# Antibody mutations against a WYL domain-containing protein

The antibody Fv covers a patch on a WYL domain-containing protein from Pseudomonadota, running from the end of a helix through a loop and along a β-strand. The surface mixes charged side chains with hydrophobic ones and exposed backbone. All structures here are computed, and each verdict on binding comes from judging a predicted interface, not from measurement.

Target sequence: MWSDEQKFEVVIKVTNVVAEYFQRRDLIVGQVIEKELIDGGLIISSKVSHKNEILPVVQYWLPHLRIISPENLQQELEAKMKKYLGI

Starting antibody: VH: EVQLLESGGGLVQPGGSLRLSCAASGFTINDYTMAWVRQAPGKGLEWVSRIYAGTDYTHYADSVKGRFTISRDNSKNTLYLQMNSLRAEDTAVYYCAGSKRRYDGEFGWVNPRYFDHWGQGTLVTVSS VL: DIQMTQSPSSLSASVGDRVTITCRASQSIRDRLAWYQQKPGKAPKLLIYKASTLHTGVPSRFSGSGSGTEFSLTISGLQPDDFATYYCQQYRYLPFTFGQGTKVEIK

Predicted structure:
Amino acid sequence: MWSDEQKFEVVIKVTNVVAEYFQRRDLIVGQVIEKELIDGGLIISSKVSHKNEILPVVQYWLPHLRIISPENLQQELEAKMKKYLGI
Amino acid sequence: EVQLLESGGGLVQPGGSLRLSCAASGFTINDYTMAWVRQAPGKGLEWVSRIYAGTDYTHYADSVKGRFTISRDNSKNTLYLQMNSLRAEDTAVYYCAGSKRRYDGEFGWVNPRYFDHWGQGTLVTVSS
Amino acid sequence: DIQMTQSPSSLSASVGDRVTITCRASQSIRDRLAWYQQKPGKAPKLLIYKASTLHTGVPSRFSGSGSGTEFSLTISGLQPDDFATYYCQQYRYLPFTFGQGTKVEIK
Repeated sequence: MWSDEQKFEVVIKVTNVVAEYFQRRDLIVGQVIEKELIDGGLIISSKVSHKNEILPVVQYWLPHLRIISPENLQQELEAKMKKYLGI
Repeated sequence: EVQLLESGGGLVQPGGSLRLSCAASGFTINDYTMAWVRQAPGKGLEWVSRIYAGTDYTHYADSVKGRFTISRDNSKNTLYLQMNSLRAEDTAVYYCAGSKRRYDGEFGWVNPRYFDHWGQGTLVTVSS
Repeated sequence: DIQMTQSPSSLSASVGDRVTITCRASQSIRDRLAWYQQKPGKAPKLLIYKASTLHTGVPSRFSGSGSGTEFSLTISGLQPDDFATYYCQQYRYLPFTFGQGTKVEIK
């Protein structure tokens, strides 16, 4: 039996500082560039089965990637960072 | 009427430099994402470079990165391509092309990725 | 880089014919595909974007279809004005890349 996992959409804002890397190749699974923002940033989307398909990439590129939705994933990331910093 | 007119092409030796100009009329060039696209004689189209509407954010094809610089002078309503360290494979007709930025109600102004306005081209020949 | 491969490289057809040109991407570009028409000695002209959306002022005899890796441009009722070379362009990723072109000759 092959996985037929439920997928959910993650929407991420990418700043112009790193946007070209995402324009040249997929850096997240199923990457879709939805919009090119006038300042050079991007709105990208991905459909994933589990948060661990996306959170490591967002963490690698901090502070240049921000999860727009689902908001609870961004809140989880922020909570992890606060715990690490002791705040 | 929107018009784009390229100039500055010519014959140059390998290693030489040229600056191409693209004069825009009938619209404000800063409202458009602008590009250079080239076509070698008898060949297809090759995207070279892009500059965003409203900003100096730029992209280059790997074959020209480090040698070519795209720029815009809004006071002259003109796009430029500075070409340095020219090679025989840079021989082509160079087209200036562009698309107007669009408003997205959720995300504000966005730039399109295809080209609906084109100039007539200017020939660059790189030969000994 | 995403390679775009067009077929056929050339074709001949009569006025009134239905012709179809195909474009294949080396990996999925979803619907981020545009079609251009270029007549000899002239600049390209945008026909279609987002795989199937007709650009303003383009005659309705032009239509586009496809997604992912396979796309087609169809001209229904070929006219003498349609003698040209046609190019597809992917715009999912930088660098933007074009197909090699398909020359349409009218018999």

H: marks the antibody's heavy chain and L: its light chain; residues without a prefix belong to the target. Numbering is sequential along each chain. Each mutant is made from, and compared with, the best design so far.

## H:Phe107→Glu, H:Trp109→Ile, L:Arg92→Asp

Together these mutations are expected to hurt binding. Originally, H:Phe107 in CDR-H3 lies against Lys35, Leu37 and Ile43, H:Trp109 against Ile38, and L:Arg92 in CDR-L3 forms a salt bridge with Asp26. The mutant cannot be placed reliably on the target. Lost aromatic surface or an acid facing Asp26 could each be responsible.

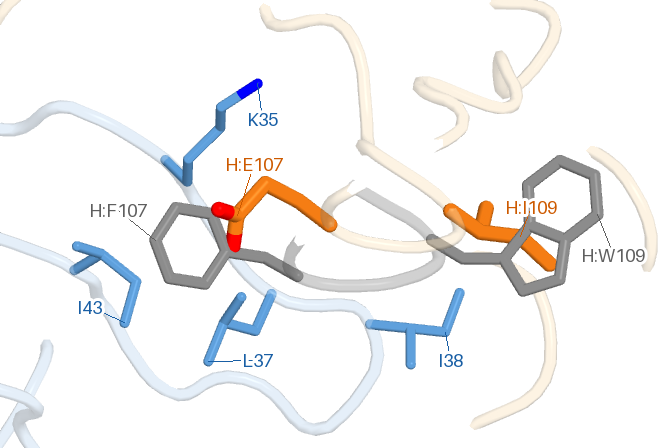
H:Phe107→Glu and H:Trp109→Ile near Lys35, Leu37, Ile38 and Ile43, with old side chains gray, new ones orange and target residues blue. Each close-up shows one of several predicted models, with close polar atoms joined by dashes; some don't hold up in repeat predictions, and the text doesn't count them.

## H:Asp116→Glu

Lengthening this CDR-H3 acid is expected to hurt. H:Asp116 has no steady contact with the target, yet the mutant's placement becomes uncertain. Contacts do not explain this; an effect on loop shape is possible.

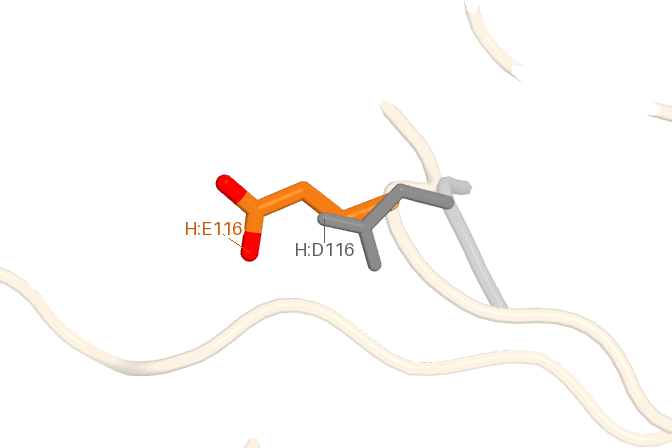
H:Asp116→Glu, with no target residue close enough to draw.

## H:Tyr57→Ser, L:Leu94→Val, L:Pro95→Met

This combination is expected to make little difference. In CDR-H2, H:Tyr57 contacts Asn16 and Gly40 and hydrogen-bonds to the Asn16 backbone, whereas serine only grazes Asn16. L:Val94 loses contact with Arg24 but keeps the backbone hydrogen bond to Gln23. L:Met95, like the proline, just brushes Arg24. The tyrosine appears dispensable in this setting.

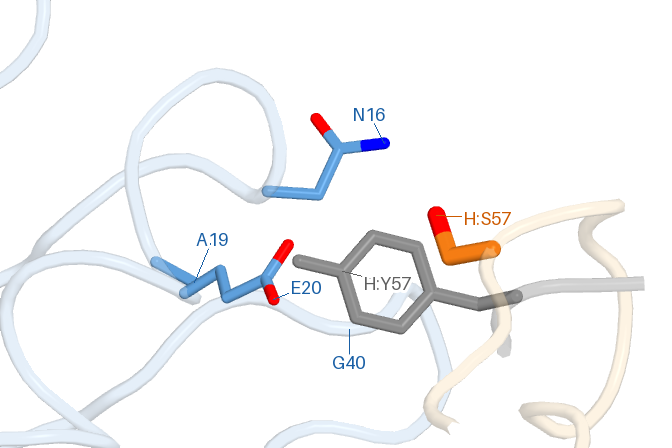
H:Tyr57→Ser beside Asn16, Ala19, Glu20 and Gly40.

## H:Tyr52→Phe, H:Asn111→Arg, L:Arg30→Lys

Predicted binding stays about level. Without the hydroxyl, H:Phe52 in CDR-H2 loses hydrogen bonds to Gln23 and Glu36, though it rests against Glu36 and Gly40. H:Arg111 in CDR-H3 keeps the backbone bond to Glu36 and adds hydrogen bonds to the backbone of Leu37 and Ile38. L:Lys30 in CDR-L1 stays on Val32 but drops the bond to Gly30. Gains and losses may cancel.

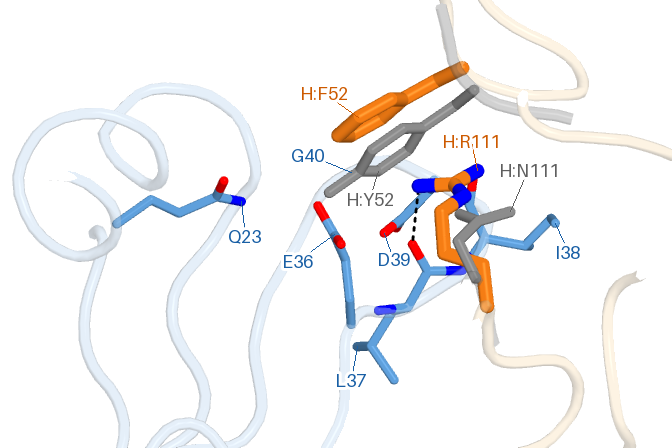
H:Asn111→Arg and H:Tyr52→Phe around Gln23, Glu36, Leu37, Ile38 and Gly40.

## H:Arg50→Gln, H:Tyr57→Leu, H:Arg113→Glu

These mutations are expected to hurt. H:Arg50 in CDR-H2 and H:Arg113 in CDR-H3 both form salt bridges with Glu36 and hydrogen-bond to Gln23, while H:Tyr57 lies on Asn16. No dependable complex emerges for the mutant. Removing both positive charges and placing an acid near Glu36 is a plausible cause, though no mutation is isolated.

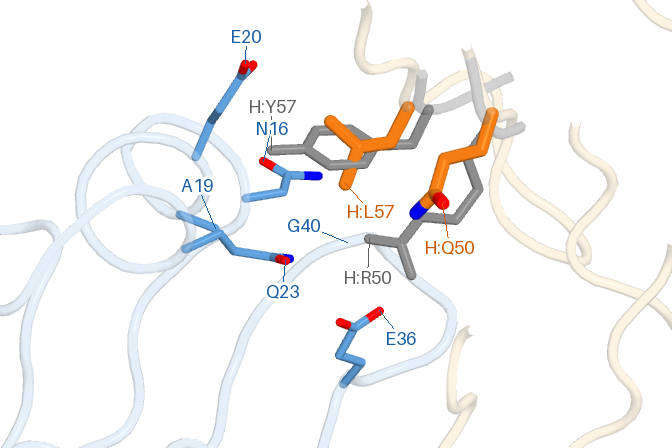
H:Tyr57→Leu and H:Arg50→Gln near Asn16, Gln23, Glu36 and Gly40, with the mutant laid onto the earlier design's pose.

## H:Asp104→Leu

Leucine at this CDR-H3 position is expected to hurt. The aspartate forms a salt bridge with Lys35, which a hydrocarbon side chain cannot replace. The mutant has no well-defined position on the target, suggesting that this charge pair helps anchor the loop.

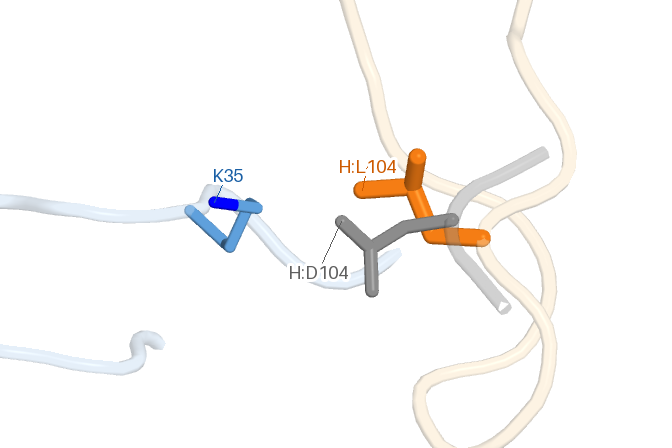
H:Asp104→Leu beside Lys35.

## H:Phe107→Leu

On its own, this mutation is expected to hurt, and the binding arrangement becomes uncertain. Leucine is hydrophobic too, but it probably cannot cover Lys35, Leu37 and Ile43 as the broad, flat ring does.

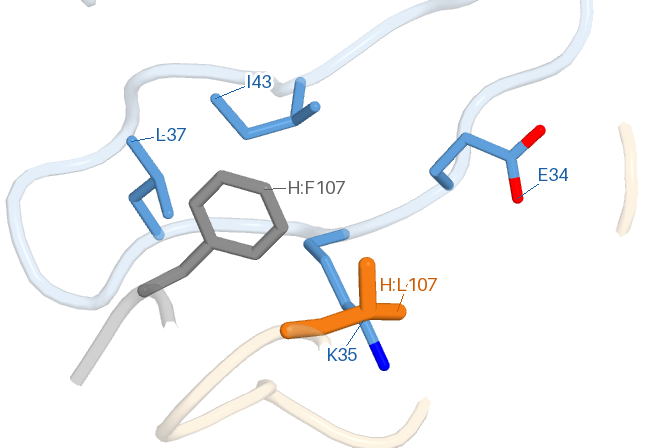
H:Phe107→Leu near Glu34, Lys35, Leu37 and Ile43, with the mutant laid onto the earlier design's pose.

## H:Thr55→Leu

The swap is expected neither to help nor to hurt. This CDR-H2 threonine only skims Ile38 and Asp39. Leucine settles against Asp39, while H:Val110 loses contact with Glu36. Extra hydrocarbon beside an acid presumably offers little.

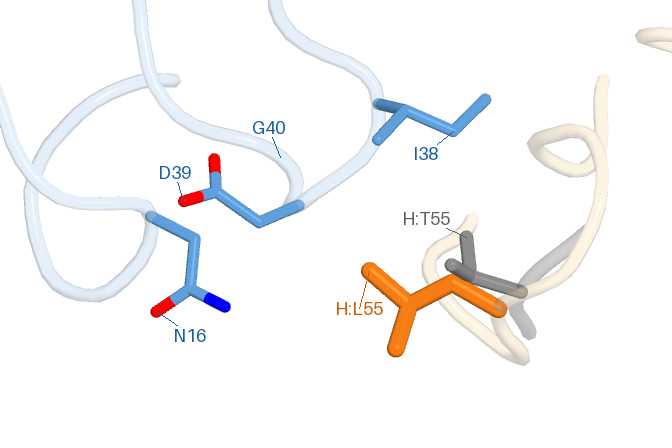
H:Thr55→Leu near Asn16, Ile38, Asp39 and Gly40.

## H:Phe107→Ile, H:Asn111→Tyr, L:Leu94→Thr

The set is expected to hurt. It replaces the ring on Lys35, Leu37 and Ile43 and alters residues whose backbones bond to Glu36 (H:Asn111) and Gln23 (L:Leu94). The resulting complex is too uncertain to read. Loss of the ring is a likely contributor, since H:Phe107→Leu alone is also unfavorable.

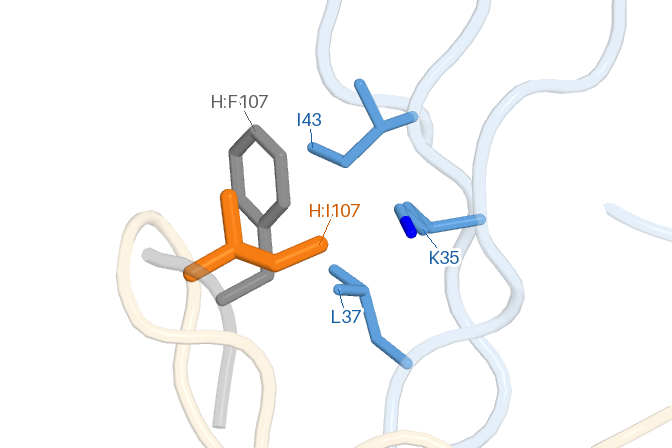
H:Phe107→Ile beside Lys35, Leu37 and Ile43.

## H:Arg50→Val, H:Arg101→Lys, H:Arg113→Met

Replacing these arginines is expected to hurt. H:Arg101 in CDR-H3 leans on Ile38, and the others pair with Glu36. The mutant again lacks a reliable placement. No acid is introduced this time, so leaving Glu36 without a positive partner may be enough, although H:Lys101 could contribute.

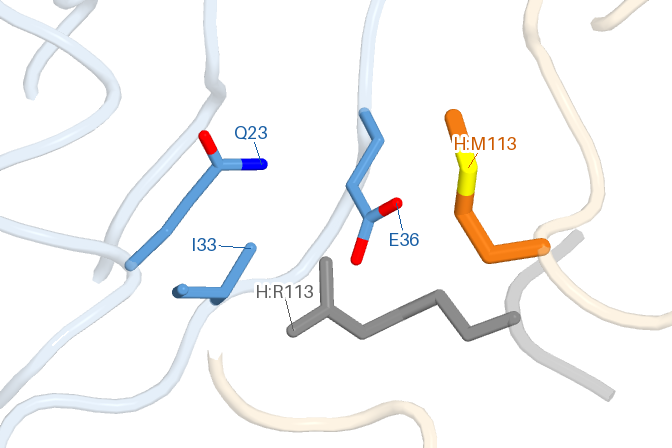
H:Arg113→Met near Gln23, Ile33 and Glu36.

## H:Thr55→Ser

No real change in binding is expected. Serine trades the threonine's glancing contacts for a hydrogen bond to the Ile38 backbone. With leucine also neutral, this position appears tolerant.

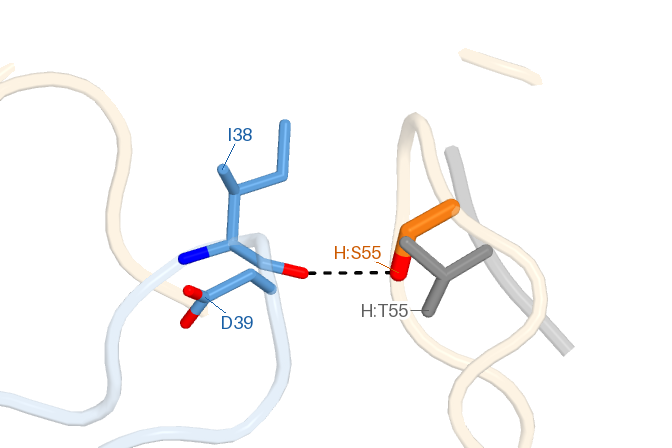
H:Thr55→Ser beside Ile38 and Asp39.

## H:Arg113→Asn

This mutant is expected to bind about as well as the best design so far, still the starting antibody. Asparagine replaces the salt bridge to Glu36 with a hydrogen bond and gives up Gln23, which H:His59 picks up. H:Arg50 keeps its own bridge to Glu36, which may explain why this loss is tolerated.

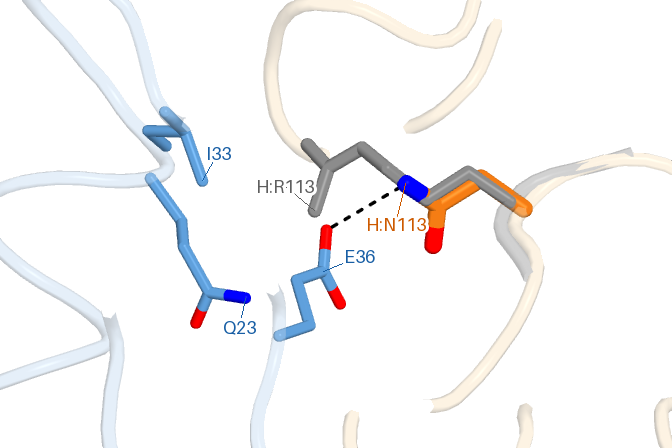
H:Arg113→Asn near Gln23, Ile33 and Glu36.

## L:Tyr93→Trp

The larger CDR-L3 ring is expected to have little effect. Tyrosine lies along Arg25 and Asp26 and hydrogen-bonds to Asp26. Tryptophan extends the contact to Gln23 and Arg24 but loses that bond, apparently an even trade.

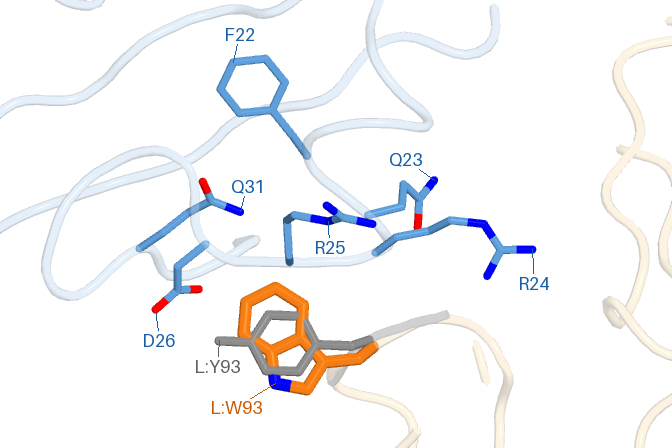
L:Tyr93→Trp alongside Gln23, Arg24, Arg25 and Asp26.

## H:Tyr57→Pro, L:Arg92→Asn, L:Leu94→Phe

Together these mutations are expected to help, and they are carried forward. H:Pro57 leaves Asn16 but stays on Gly40, while nearby H:Thr55 now rests on Ile38 and bonds to its backbone. L:Asn92 gives up the Asp26 salt bridge and the bond to Gln31, only brushing Gln23 and Ile33; L:Arg30 takes over Asp26. L:Phe94 keeps the backbone bond to Gln23 but leaves Arg24. H:Arg50 and H:Arg113 lose their bonds to Gln23. The gain may come from neighbors resettling, and no single mutation can be credited.

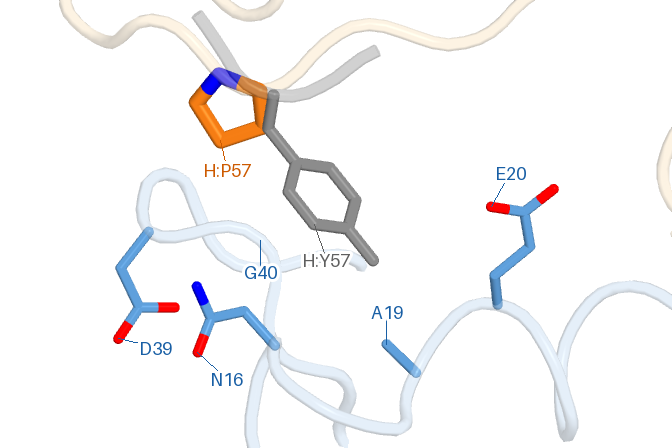
H:Tyr57→Pro near Asn16, Glu20, Asp39 and Gly40.

## L:Asn92→Asp

This mutation is expected to hurt badly. The asparagine makes only faint contact with Gln23 and Ile33, yet with aspartate the antibody can no longer be placed reliably. Size hardly changes, so charge is the likely cause: the acid may repel Asp26 or compete with it for L:Arg30.

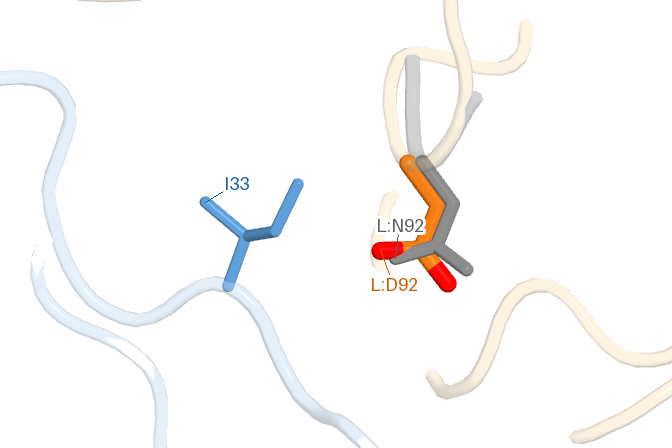
L:Asn92→Asp beside Ile33.

## H:Tyr52→Leu

Leucine here is expected to help and joins the best design so far. The tyrosine hydrogen-bonds to Glu36 and contacts Glu36, Ile38 and Gly40; leucine lies against Glu36 alone. H:Arg113 regains its bond to Gln23, and L:Phe94 reaches Glu20. A smaller side chain may let its neighbors fit better, consistent with no gain from the earlier mutant that kept a ring here.

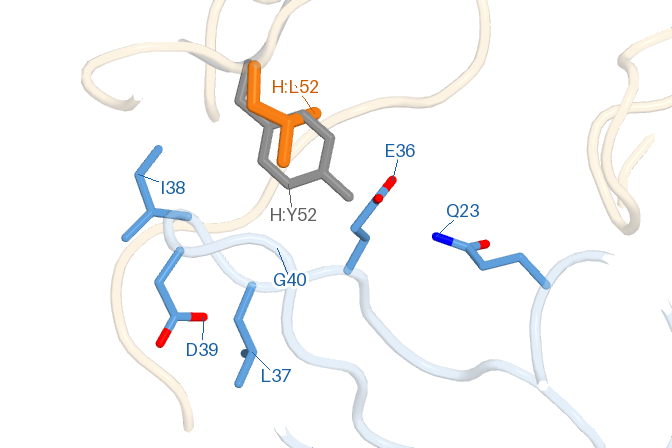
H:Tyr52→Leu near Gln23, Glu36, Ile38 and Gly40.

## H:Asn111→Thr

This mutation is expected to help and is kept. Threonine preserves the backbone bond and side-chain contact with Glu36 but gives up the asparagine's contacts with Leu37 and Ile38. H:Leu52 now reaches Ile38. A compact, β-branched residue may suit this strand-like pairing and leave room for the leucine; bulkier arginine and tyrosine, tried only in combinations, bring no gain.

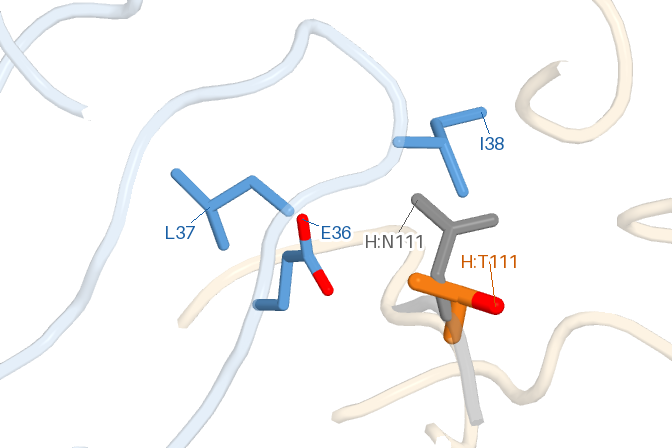
H:Asn111→Thr beside Glu36, Leu37 and Ile38.

## The resulting design

The best design overall carries H:Tyr52→Leu, H:Tyr57→Pro, H:Asn111→Thr, L:Arg92→Asn and L:Leu94→Phe. It is predicted to bind far better than the starting antibody, with a confidently modelled interface.

Final antibody: VH: EVQLLESGGGLVQPGGSLRLSCAASGFTINDYTMAWVRQAPGKGLEWVSRILAGTDPTHYADSVKGRFTISRDNSKNTLYLQMNSLRAEDTAVYYCAGSKRRYDGEFGWVTPRYFDHWGQGTLVTVSS VL: DIQMTQSPSSLSASVGDRVTITCRASQSIRDRLAWYQQKPGKAPKLLIYKASTLHTGVPSRFSGSGSGTEFSLTISGLQPDDFATYYCQQYNYFPFTFGQGTKVEIK

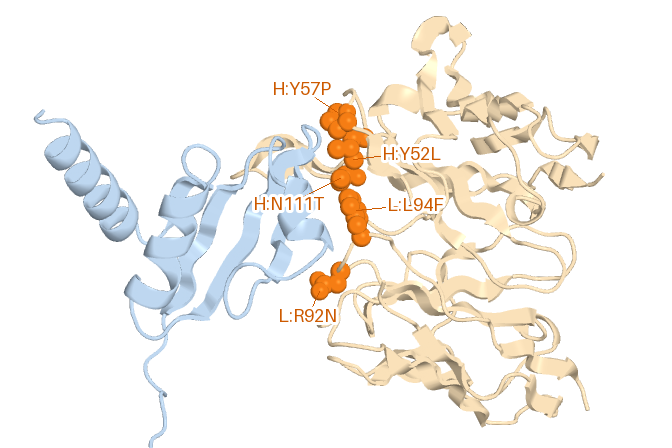
The whole final complex, with the target pale blue, the antibody pale orange and side chains that differ from the start as orange spheres.

## What this target wants from a binder

The predictions favor a CDR-H3 that pairs with the exposed strand, the backbones of H:Trp109 and H:Thr111 bonding to Ile38 and Glu36. Around it they favor an aromatic H:Phe107 over Ile43, an acidic H:Asp104 for Lys35, and positive charge at Glu36 from H:Arg50 and H:Arg113, the latter replaceable by asparagine in the starting antibody. Compact H:Leu52 and H:Thr111 are preferred to the original residues, even though they make fewer direct contacts.

On the helix and loop, the final model has L:Phe94 against Glu20 and Gln23, L:Tyr93 along Arg25, and L:Arg30 paired with Asp26. Framework residues H:Asp62 and H:Lys65 complement Arg24 and Glu20, though neither is tested.

The predictions argue against an acid at L:92, a non-aromatic residue at H:107, removing the acid at H:104, stripping both arginines from Glu36, and lengthening H:Asp116. Extra contact alone, as at H:55 or L:93, brings no predicted benefit.